Mutational analysis of a minibinder against a fungal peptidase S9 protein

The target was the peptidase S9 prolyl oligopeptidase catalytic domain-containing protein from Fungi incertae sedis.

Target sequence: MVKYGLSEGKPTEKGLKIDAQTVLAYIKQHPILKHTKLIAYGQSLGGSVAISLVSRNEEQFDALIIENTFLSVPLLVPHIFPALRHLVYLVHQTWKSYKTIKYVHHVPILFLSSLKDELVPPGHMAKLYNICQTSGVKVWRDFENGTHNDTCMQNGFFEAIAEFVRDNVWNLD

Starting binder sequence: MSFFEKLFKKLFKKKKFKEDISFLKFLRKLYKALEKKGGPDSSDIALIGFFVDSNGKAILIFVNPDEVDKVLEELKKKSS

Predicted starting complex, target first:
Amino acid sequence: MVKYGLSEGKPTEKGLKIDAQTVLAYIKQHPILKHTKLIAYGQSLGGSVAISLVSRNEEQFDALIIENTFLSVPLLVPHIFPALRHLVYLVHQTWKSYKTIKYVHHVPILFLSSLKDELVPPGHMAKLYNICQTSGVKVWRDFENGTHNDTCMQNGFFEAIAEFVRDNVWNLD
Amino acid sequence: MSFFEKLFKKLFKKKKFKEDISFLKFLRKLYKALEKKGGPDSSDIALIGFFVDSNGKAILIFVNPDEVDKVLEELKKKSS
């Protein structure tokens, strides 16, 4: 479980990072869950949270999975809100995944990218893949007809995750 | 409406993770796929999943369907 971290009011970058760290601490102190293989998974903004959590706690994770994640909020704004492109300097919750992903040094990473993503241009995921310097395996899986929020409905989505887990978390010979 | 509220609504429009049934279907499909890959014990996987809903509320999910009910009950006790 989950205490679904429904923050009262608006979620903030600092608040979401604290919530993620709290869940990690809970898992690592839980008598059953502390013995599990631990994977961080995030979609869209949740991918930014997952990258941030892993980058600060990498030795506690076995893998990272990100889906349709953007490079940063300022770099996303011109696509989603073209009329506001000149106001990106006012964005204080930037979620700069292009920086934080550089601090993922050894876990394997699965990149799940919908090629018809109407909100996050697929080039963001491609750039995250190229920027990432993990010594672990980088696995790429795209979905030709996937959109921003329907990737998990595409054929092969769960199979790609399961294969990644088998090959890189369980390390079955 | 603030800039971030507009951003969250755009990013997560049409997302339907508000229902417990939707999350249960996600978990079931994940664990069925793990079982098909012949892993020795799919219950030894925990997943910290980060989802943000269409209202901008963050949802932190970890995945271990064999333990989900126990963990939910433990968290209800601590939060009450």
């Amino acid at each position: 479980m989950v205490k679904y971290g429904l923050s009262e009011g608006k979620p903030t970058e600092k608040g979401l990072k604290i919530d993620a760290q709290t869940v990690l601490a809970y898992i690592k102190q839980h008598p059953i869950l502390k013995h599990t293989k631990l994977i961080a998974y995030g979609q869209s903004l949740g991918g930014s949270v997952a990258i941030s959590l892993v980058s600060r706690n990498e030795e506690q994770f076995d893998a990272l999975i990100i889906e349709n994640t953007f490079l940063s909020v300022p770099l996303l704004v011109p696509h989603i809100f073209p009329a506001l492109r000149h106001l990106v300097y006012l964005v204080h919750q930037t979620w700069k995944s292009y920086k934080t992903i550089k601090y993922v040094h050894h876990v394997p990473i699965l990149f799940l990218s919908s090629l018809k993503d109407e909100l996050v241009p697929p080039g963001h995921m491609a750039k995250l893949y190229n920027i990432c310097q993990t010594s672990g395996v980088k696995v790429w899986r795209d979905f030709e007809n996937g959109t921003h929020n329907d990737t998990c409905m595409q054929n092969g989505f769960f199979e790609a995750i399961a294969e990644f887990v088998r090959d890189n978390v369980w390390n079955l010979d | 409406m603030s800039f971030f509220e507009k951003l969250f609504k755009k990013l997560f429009k049409k997302k339907k993770f508000k229902e417990d049934i939707s999350f249960l279907k996600f978990l079931r499909k994940l664990y069925k796929a793990l079982e098909k890959k012949g892993g020795p014990d799919s219950s030894d996987i925990a997943l910290i999943g980060f989802f943000v809903d269409s209202n901008g509320k963050a949802i932190l999910i970890f995945v271990n369907p064999d333990e989900v009910d126990k963990v939910l009950e433990e968290l209800k006790k601590k939060s009450s």

All structures and binding outcomes described here were computed, and none was measured experimentally.

1. The binder variant p.Phe3Leu + p.Phe4Trp + p.Ile48Thr was predicted to be neutral, and the starting design remained the running best. In the first helix, Leu3 lost target Val73, while the larger Trp4 reached it, along with Leu45 and Trp95, and hydrogen-bonded to the Pro11 backbone. In the first strand, the smaller, polar Thr48 kept its backbone pairing but lost target Val23, Leu24 and Phe61. Gains and losses may have cancelled.

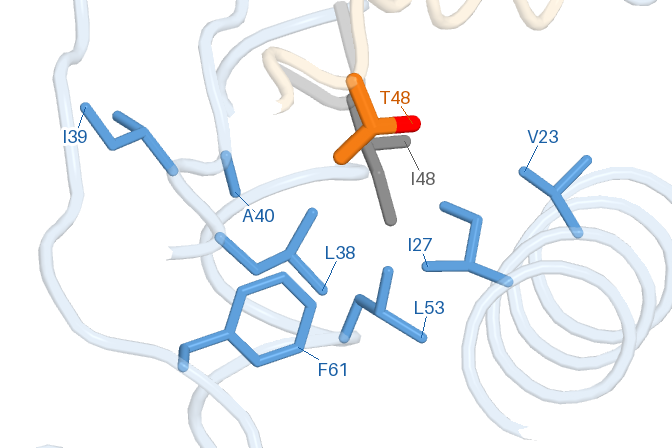
The p.Ile48Thr site near target Val23, Ile27, Leu38 and Phe61, with the old side chain gray, the new one orange and target residues blue. Here and below, any dashes link polar atoms that lie close in one sampled model; the text goes by what most predictions agree on, which may be fewer bonds.

2. Introducing p.Leu47Phe + p.Gly49Phe was predicted to strengthen binding, giving a new running best. Both sites lay in the binder's first strand. Leu47 had contacted target Ile39 and Tyr41, whereas Gly49 only grazed Tyr41. Afterwards, Phe47 rested on Ile39 and Phe49 on Tyr41. Placing an aromatic ring where there had been no side chain plausibly covered the tyrosine better, although neither mutation was tested alone.

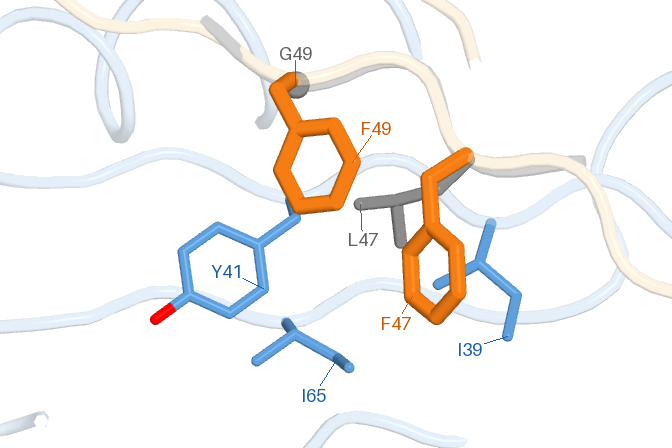
The p.Leu47Phe and p.Gly49Phe sites with target Ile39, Tyr41 and Ile65.

3. For p.Leu30Ala + p.Gly38Ala + p.Asp44Lys, no change in binding was predicted, and the variant was set aside. In the binder's second helix, Ala30 retained target Phe158 but no longer reached Ile161, and Ala38 found no stable partner. In the following loop, Lys44 preserved the backbone hydrogen bond to target Lys37 and added contact with Trp170, perhaps offsetting the shortened side chain at position 30.

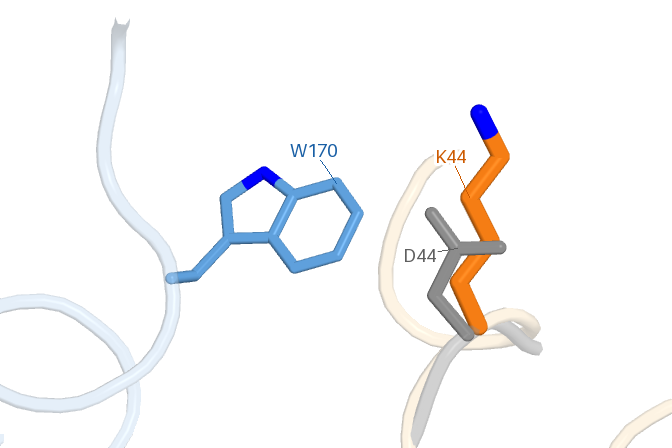
The p.Asp44Lys site beside target Trp170.

4. The combination p.Lys15His + p.Phe26Val + p.Phe62His was predicted to impair binding and was discarded. Binder loop residue 15 lost target Asn149, and His62 in the second strand lost Val23 and Leu33. In the second helix, Phe26 had nestled among target Tyr41, Cys152, Phe157 and Phe158, but valine reached only Phe158. Vacating this aromatic pocket was a likely cost, though not separable from the others.

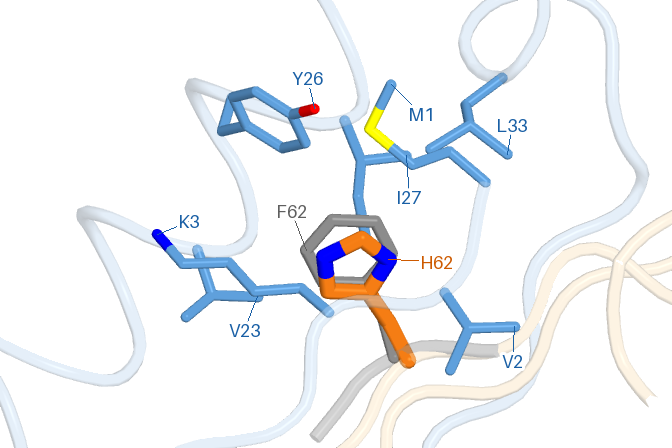
The p.Phe62His site with target Lys3, Val23, Tyr26, Ile27 and Leu33.

5. With p.Lys10Trp + p.Val63Met, the predicted effect was neutral, leaving the running best unchanged. Binder Lys10 had lain against target Ile80 and Phe81, whereas tryptophan made no lasting contact despite its large hydrophobic surface. Met63, in the second strand, touched target Val2 as valine had. Neither larger side chain found a new partner.

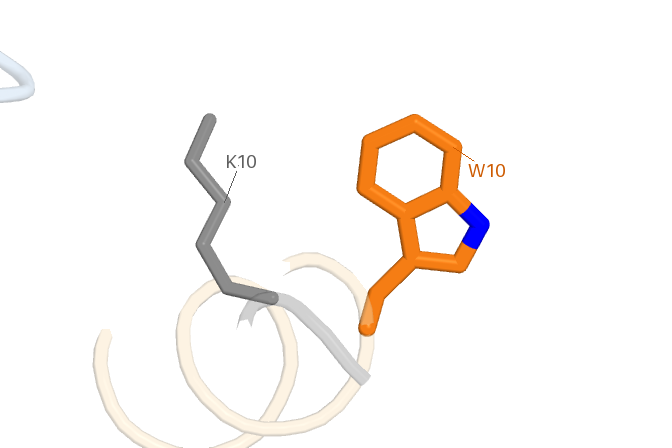
The p.Lys10Trp site, with the old binder superposed on the new pose and no target residue near enough to draw.

6. The variant p.Phe50Met + p.Ile59Lys + p.Phe62Val was predicted to improve binding and became the running best. In the first strand, Met50 kept its backbone bonds to target Tyr41 and Gln43 and stayed against Gly46, Val49 and Ala50, exchanging Ala20 and Leu53 for Ala40. In the second strand, Lys59 only brushed target Leu6, which isoleucine had contacted firmly, while Val62 kept Ile27 and Leu33 but lost Lys3, Val23 and Tyr26. Flexible methionine may have fitted its pocket more easily than a rigid ring, but the contacts, mostly losses, did not explain the gain.

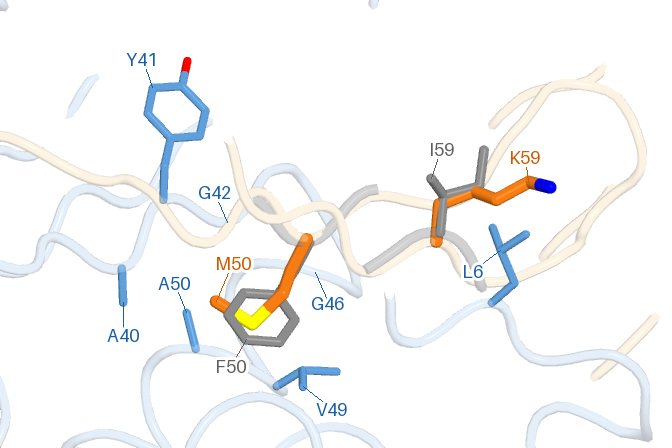
The p.Phe50Met and p.Ile59Lys sites with target Leu6, Ala40, Gly46, Val49 and Ala50.

7. The pair p.Lys10Glu + p.Lys29Asn was predicted to leave binding unchanged and was not retained. Glu10 gave up target Ile80 and Phe81, while Asn29, in the second helix, maintained contact with target Phe158. Together with variant 5, this suggested that the contacts of binder Lys10 contributed little.

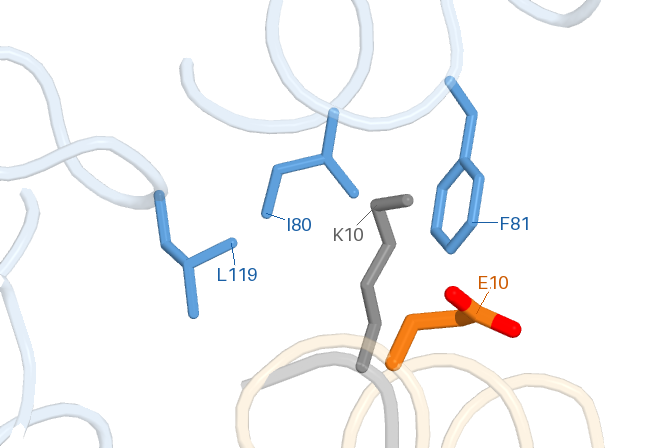
The p.Lys10Glu site with target Ile80, Phe81 and Leu119.

8. The predicted effect of p.Gly38Ala + p.Ala46Val + p.Ala58Val was positive, and all were carried forward. Ala38 contacted target Arg166 and Trp170, where glycine had only skimmed Trp170 and Leu172. Val46 kept its backbone pairing and added target Leu38 to Thr36, and Val58 extended from target Leu16 to Leu45 and Gly46. Valine favors strands, and these modest enlargements probably filled gaps. Ala38 had also appeared in the neutral variant 3, so its share was uncertain.

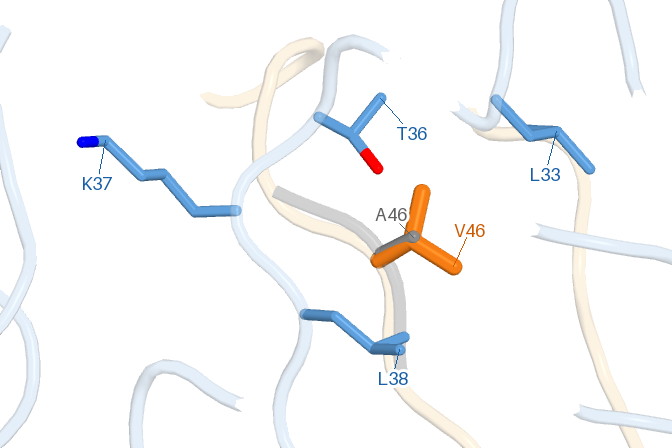
The p.Ala46Val site with target Leu33, Thr36, Lys37 and Leu38.

9. Binding was predicted to be unaffected by p.Lys29Gln + p.Ser42Ala + p.Asp44Glu, so the running best stood. Gln29 still touched target Phe158, and Ala42 lost only a marginal loop contact with Trp170. Glu44 retained the hydrogen bond to target Lys37, which joined backbone atoms and so needed no particular side chain.

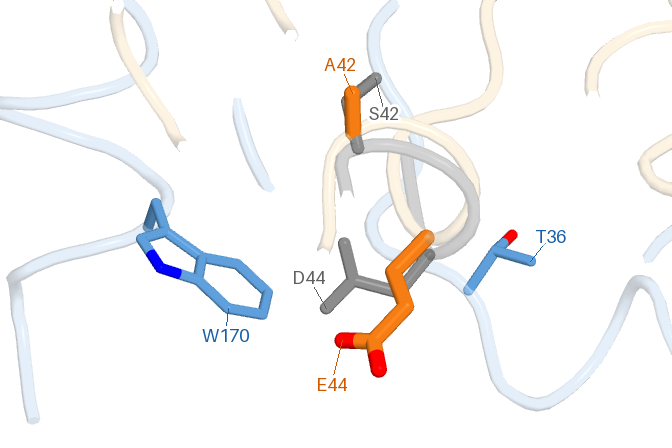
The p.Asp44Glu and p.Ser42Ala sites with target Thr36 and Trp170.

10. The variant p.Leu7Glu + p.Ser43Ala + p.Phe51Met was predicted to be neutral and was not adopted. Replacing hydrophobic Leu7 with a charged residue removed first-helix contacts with target Ile80 and Phe81, while loop position 43 had no steady partner in either form. Met51 reproduced the contacts of Phe51 with target Tyr41 and Gln43, suggesting that a long nonpolar chain could substitute for the ring.

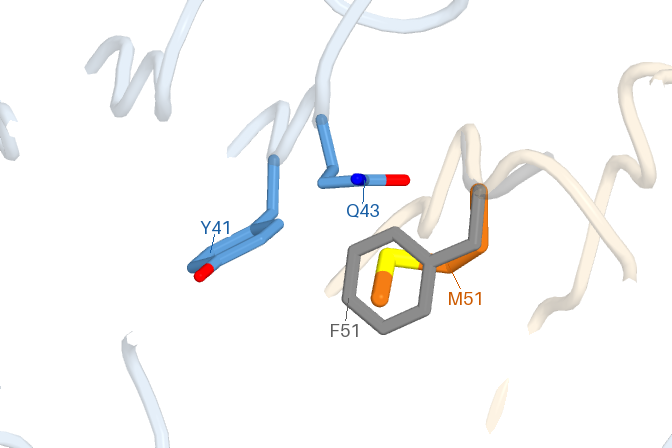
The p.Phe51Met site with target Tyr41 and Gln43.

11. No net effect was predicted for p.Leu7Met + p.Phe23Val + p.Leu24Phe, and the running best was kept. Met7 held target Phe81 but lost Ile80. In the binder's second helix, position 23 remained without a stable target contact, and Phe24 newly reached target Tyr4. Binder Phe47 and Phe51 meanwhile lost target Tyr41, which may have offset any gain.

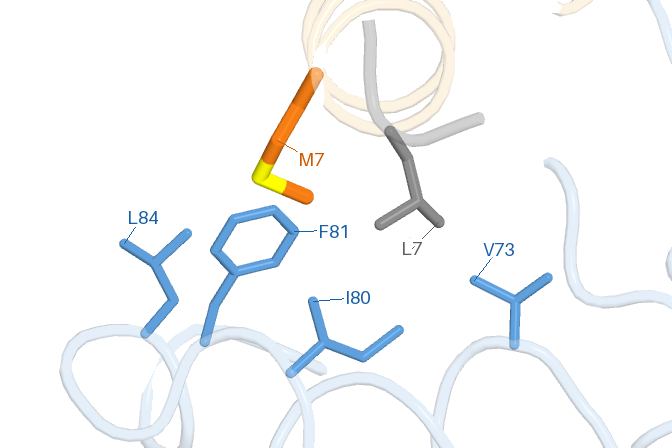
The p.Leu7Met site with target Val73, Ile80, Phe81 and Leu84.

12. Combining p.Pro40Ile + p.Asp44Lys was predicted to be beneficial, and this variant became the running best. In the loop before the first strand, Pro40 had lacked a steady partner, whereas Ile40 settled against target Val165, Arg166 and Trp170. Lys44 also lay against Trp170, whose ring suited a long aliphatic chain. Because Lys44 had made that contact in the neutral variant 3, Ile40 was a plausible contributor, but it was not isolated.

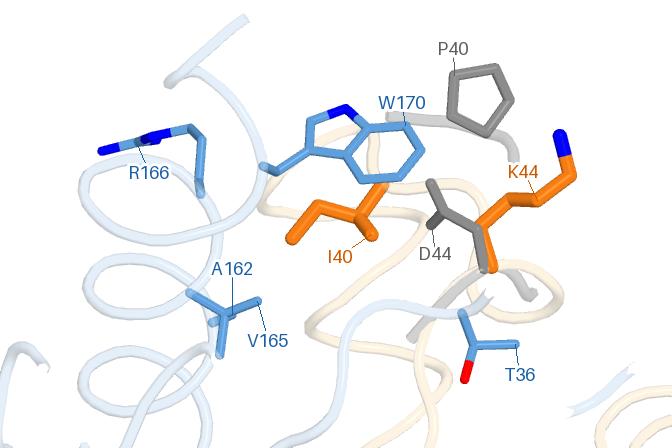
The p.Asp44Lys and p.Pro40Ile sites with target Val165, Arg166 and Trp170.

13. For p.Ile48Leu + p.Lys78Glu, the predicted effect was neutral, and neither mutation was kept. Leu48 preserved the backbone pairing and contact with target Val23 and Ile27, but lost Leu38 and Phe61. Position 78, in the third helix, did not engage the target with either charge. As in variant 1, position 48 appeared to tolerate reduced side-chain contact.

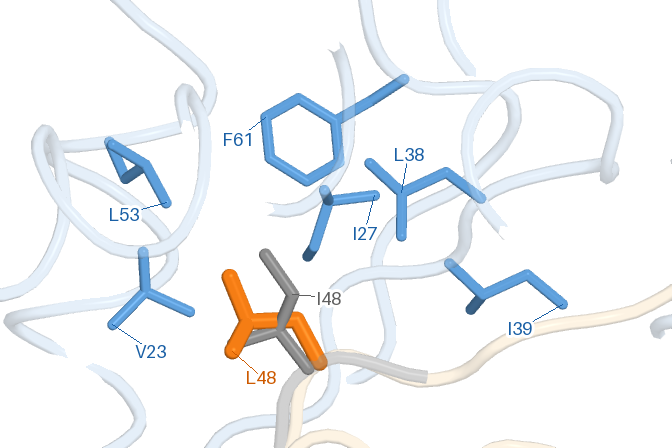
The p.Ile48Leu site with target Val23, Ile27, Leu38 and Phe61.

14. The variant p.Phe4Tyr + p.Lys37Arg + p.Phe51Ser was predicted to weaken binding and was rejected. Tyr4 left target Leu45, Val73 and Trp95 and formed hydrogen bonds with His92 and Gln93. Binder Arg37, in the second helix, made salt bridges to target Glu159 and Glu163, which lysine had not. Ser51 lost target Tyr41 and scarcely reached Gln43. The new polar interactions, which compete with water, apparently did not repay the lost hydrophobic packing.

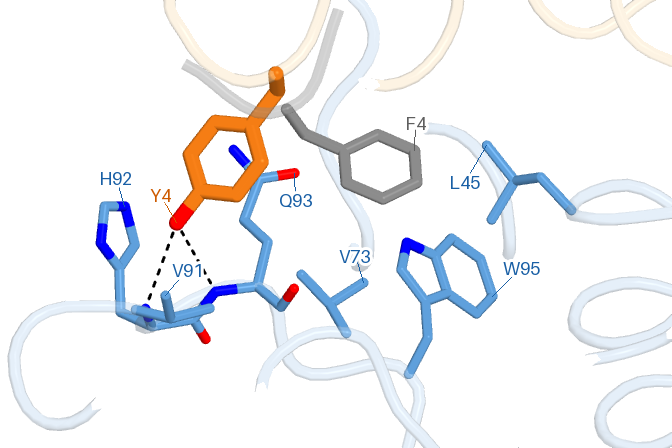
The p.Phe4Tyr site with target Leu45, Val73, His92, Gln93 and Trp95.

15. The set p.Phe26Val + p.Phe47Val + p.Val71Tyr was predicted to be deleterious and was dropped. Val26 touched target Cys152 and Phe158 but lost Tyr41 and Phe157, and Val47 only grazed Ile39, on which phenylalanine had rested. Third-helix position 71 had no stable contact before or after. The result echoed variant 4, supporting a large side chain at binder position 26, although shortening residue 47 may also have mattered.

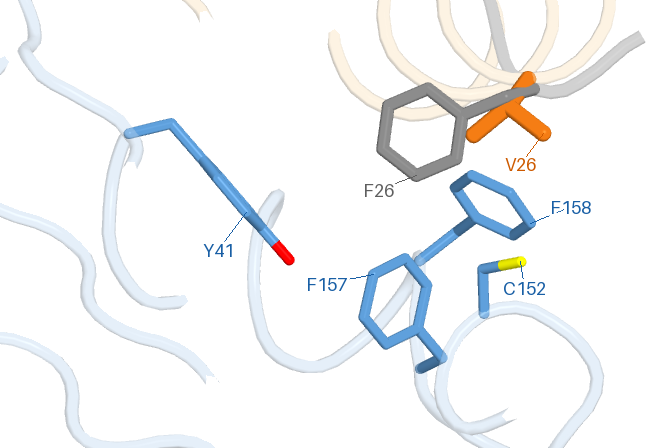
The p.Phe26Val site with target Tyr41, Cys152, Phe157 and Phe158.

16. With p.Phe3Glu + p.Ile48Leu + p.Asn64Pro, predicted binding stayed about the same, as did the running best. Glu3 lost target Val91, and Leu48 again lost Leu38 and Phe61. Loop position 64 remained only loosely near target His30. Binder Phe4 also lost target Val73, Gln93 and Trp95, suggesting that this end of the first helix was not a firm anchor.

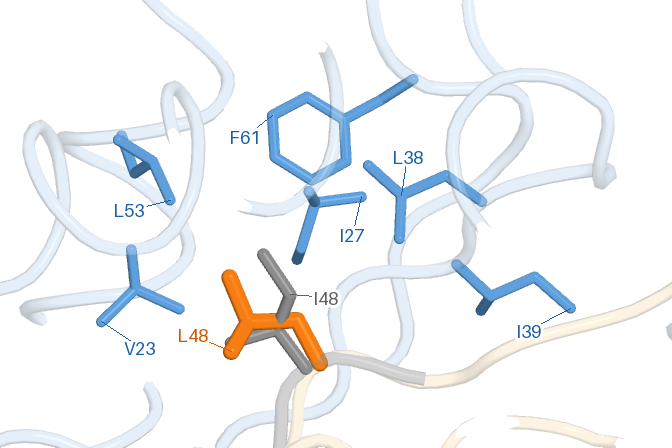
The p.Ile48Leu site with target Val23, Ile27, Leu38, Ile39 and Phe61.

17. The predicted effect of p.Leu30Met + p.Ile61Val was negative, and the pair was not retained. Met30 contacted target Phe158 and Ile161 just as leucine had, while the shorter Val61, in the second strand, kept target Tyr4 but lost Val2. That loss or a poorer fit of methionine could have been responsible, though the contacts changed too little to decide.

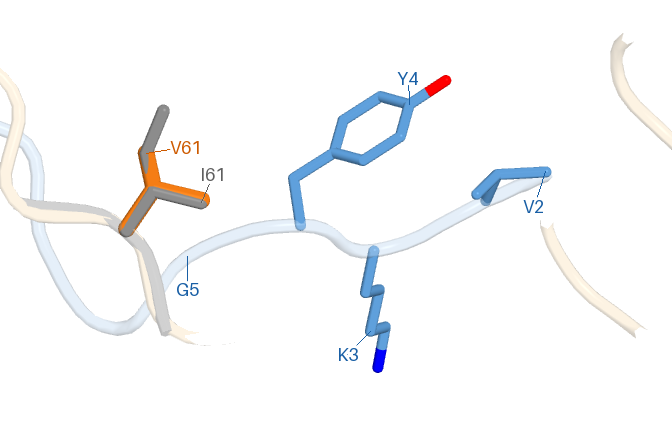
The p.Ile61Val site with target Val2, Lys3, Tyr4 and Gly5.

Variant 12 was the overall best, accumulating the mutations of variants 2, 6, 8 and 12. It was predicted to bind far better than the starting design, with a confidently modelled interface.

Final binder sequence: MSFFEKLFKKLFKKKKFKEDISFLKFLRKLYKALEKKAGIDSSKIVFIFMFVDSNGKVKLIVVNPDEVDKVLEELKKKSS

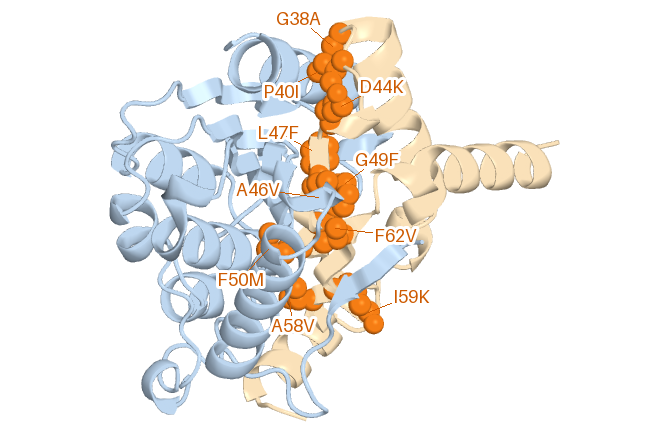
The final complex, with the target pale blue, the binder pale orange and side chains differing from the start as orange spheres.

Overall, the predictions favored a binder strand paired through its backbone with target Lys37, Ile39, Tyr41 and Gln43 and flanked by well-fitted nonpolar side chains. In the binder, these were phenylalanines at 47 and 49 over target Ile39 and Tyr41, valines at 46 and 58, methionine at 50, and phenylalanine or methionine at 51. They also favored binder Phe26 in the aromatic pocket around target Phe157 and Phe158, and Ala38, Ile40 and Lys44 around target Arg166 and Trp170. Most first-helix substitutions, and those at 29 and 48, appeared tolerated.

Changes to avoid, judging from combined mutations only, were small side chains at binder positions 26, 47 and 51, the pairing of Met30 with Val61, and trading hydrophobic packing for hydrogen bonds or salt bridges.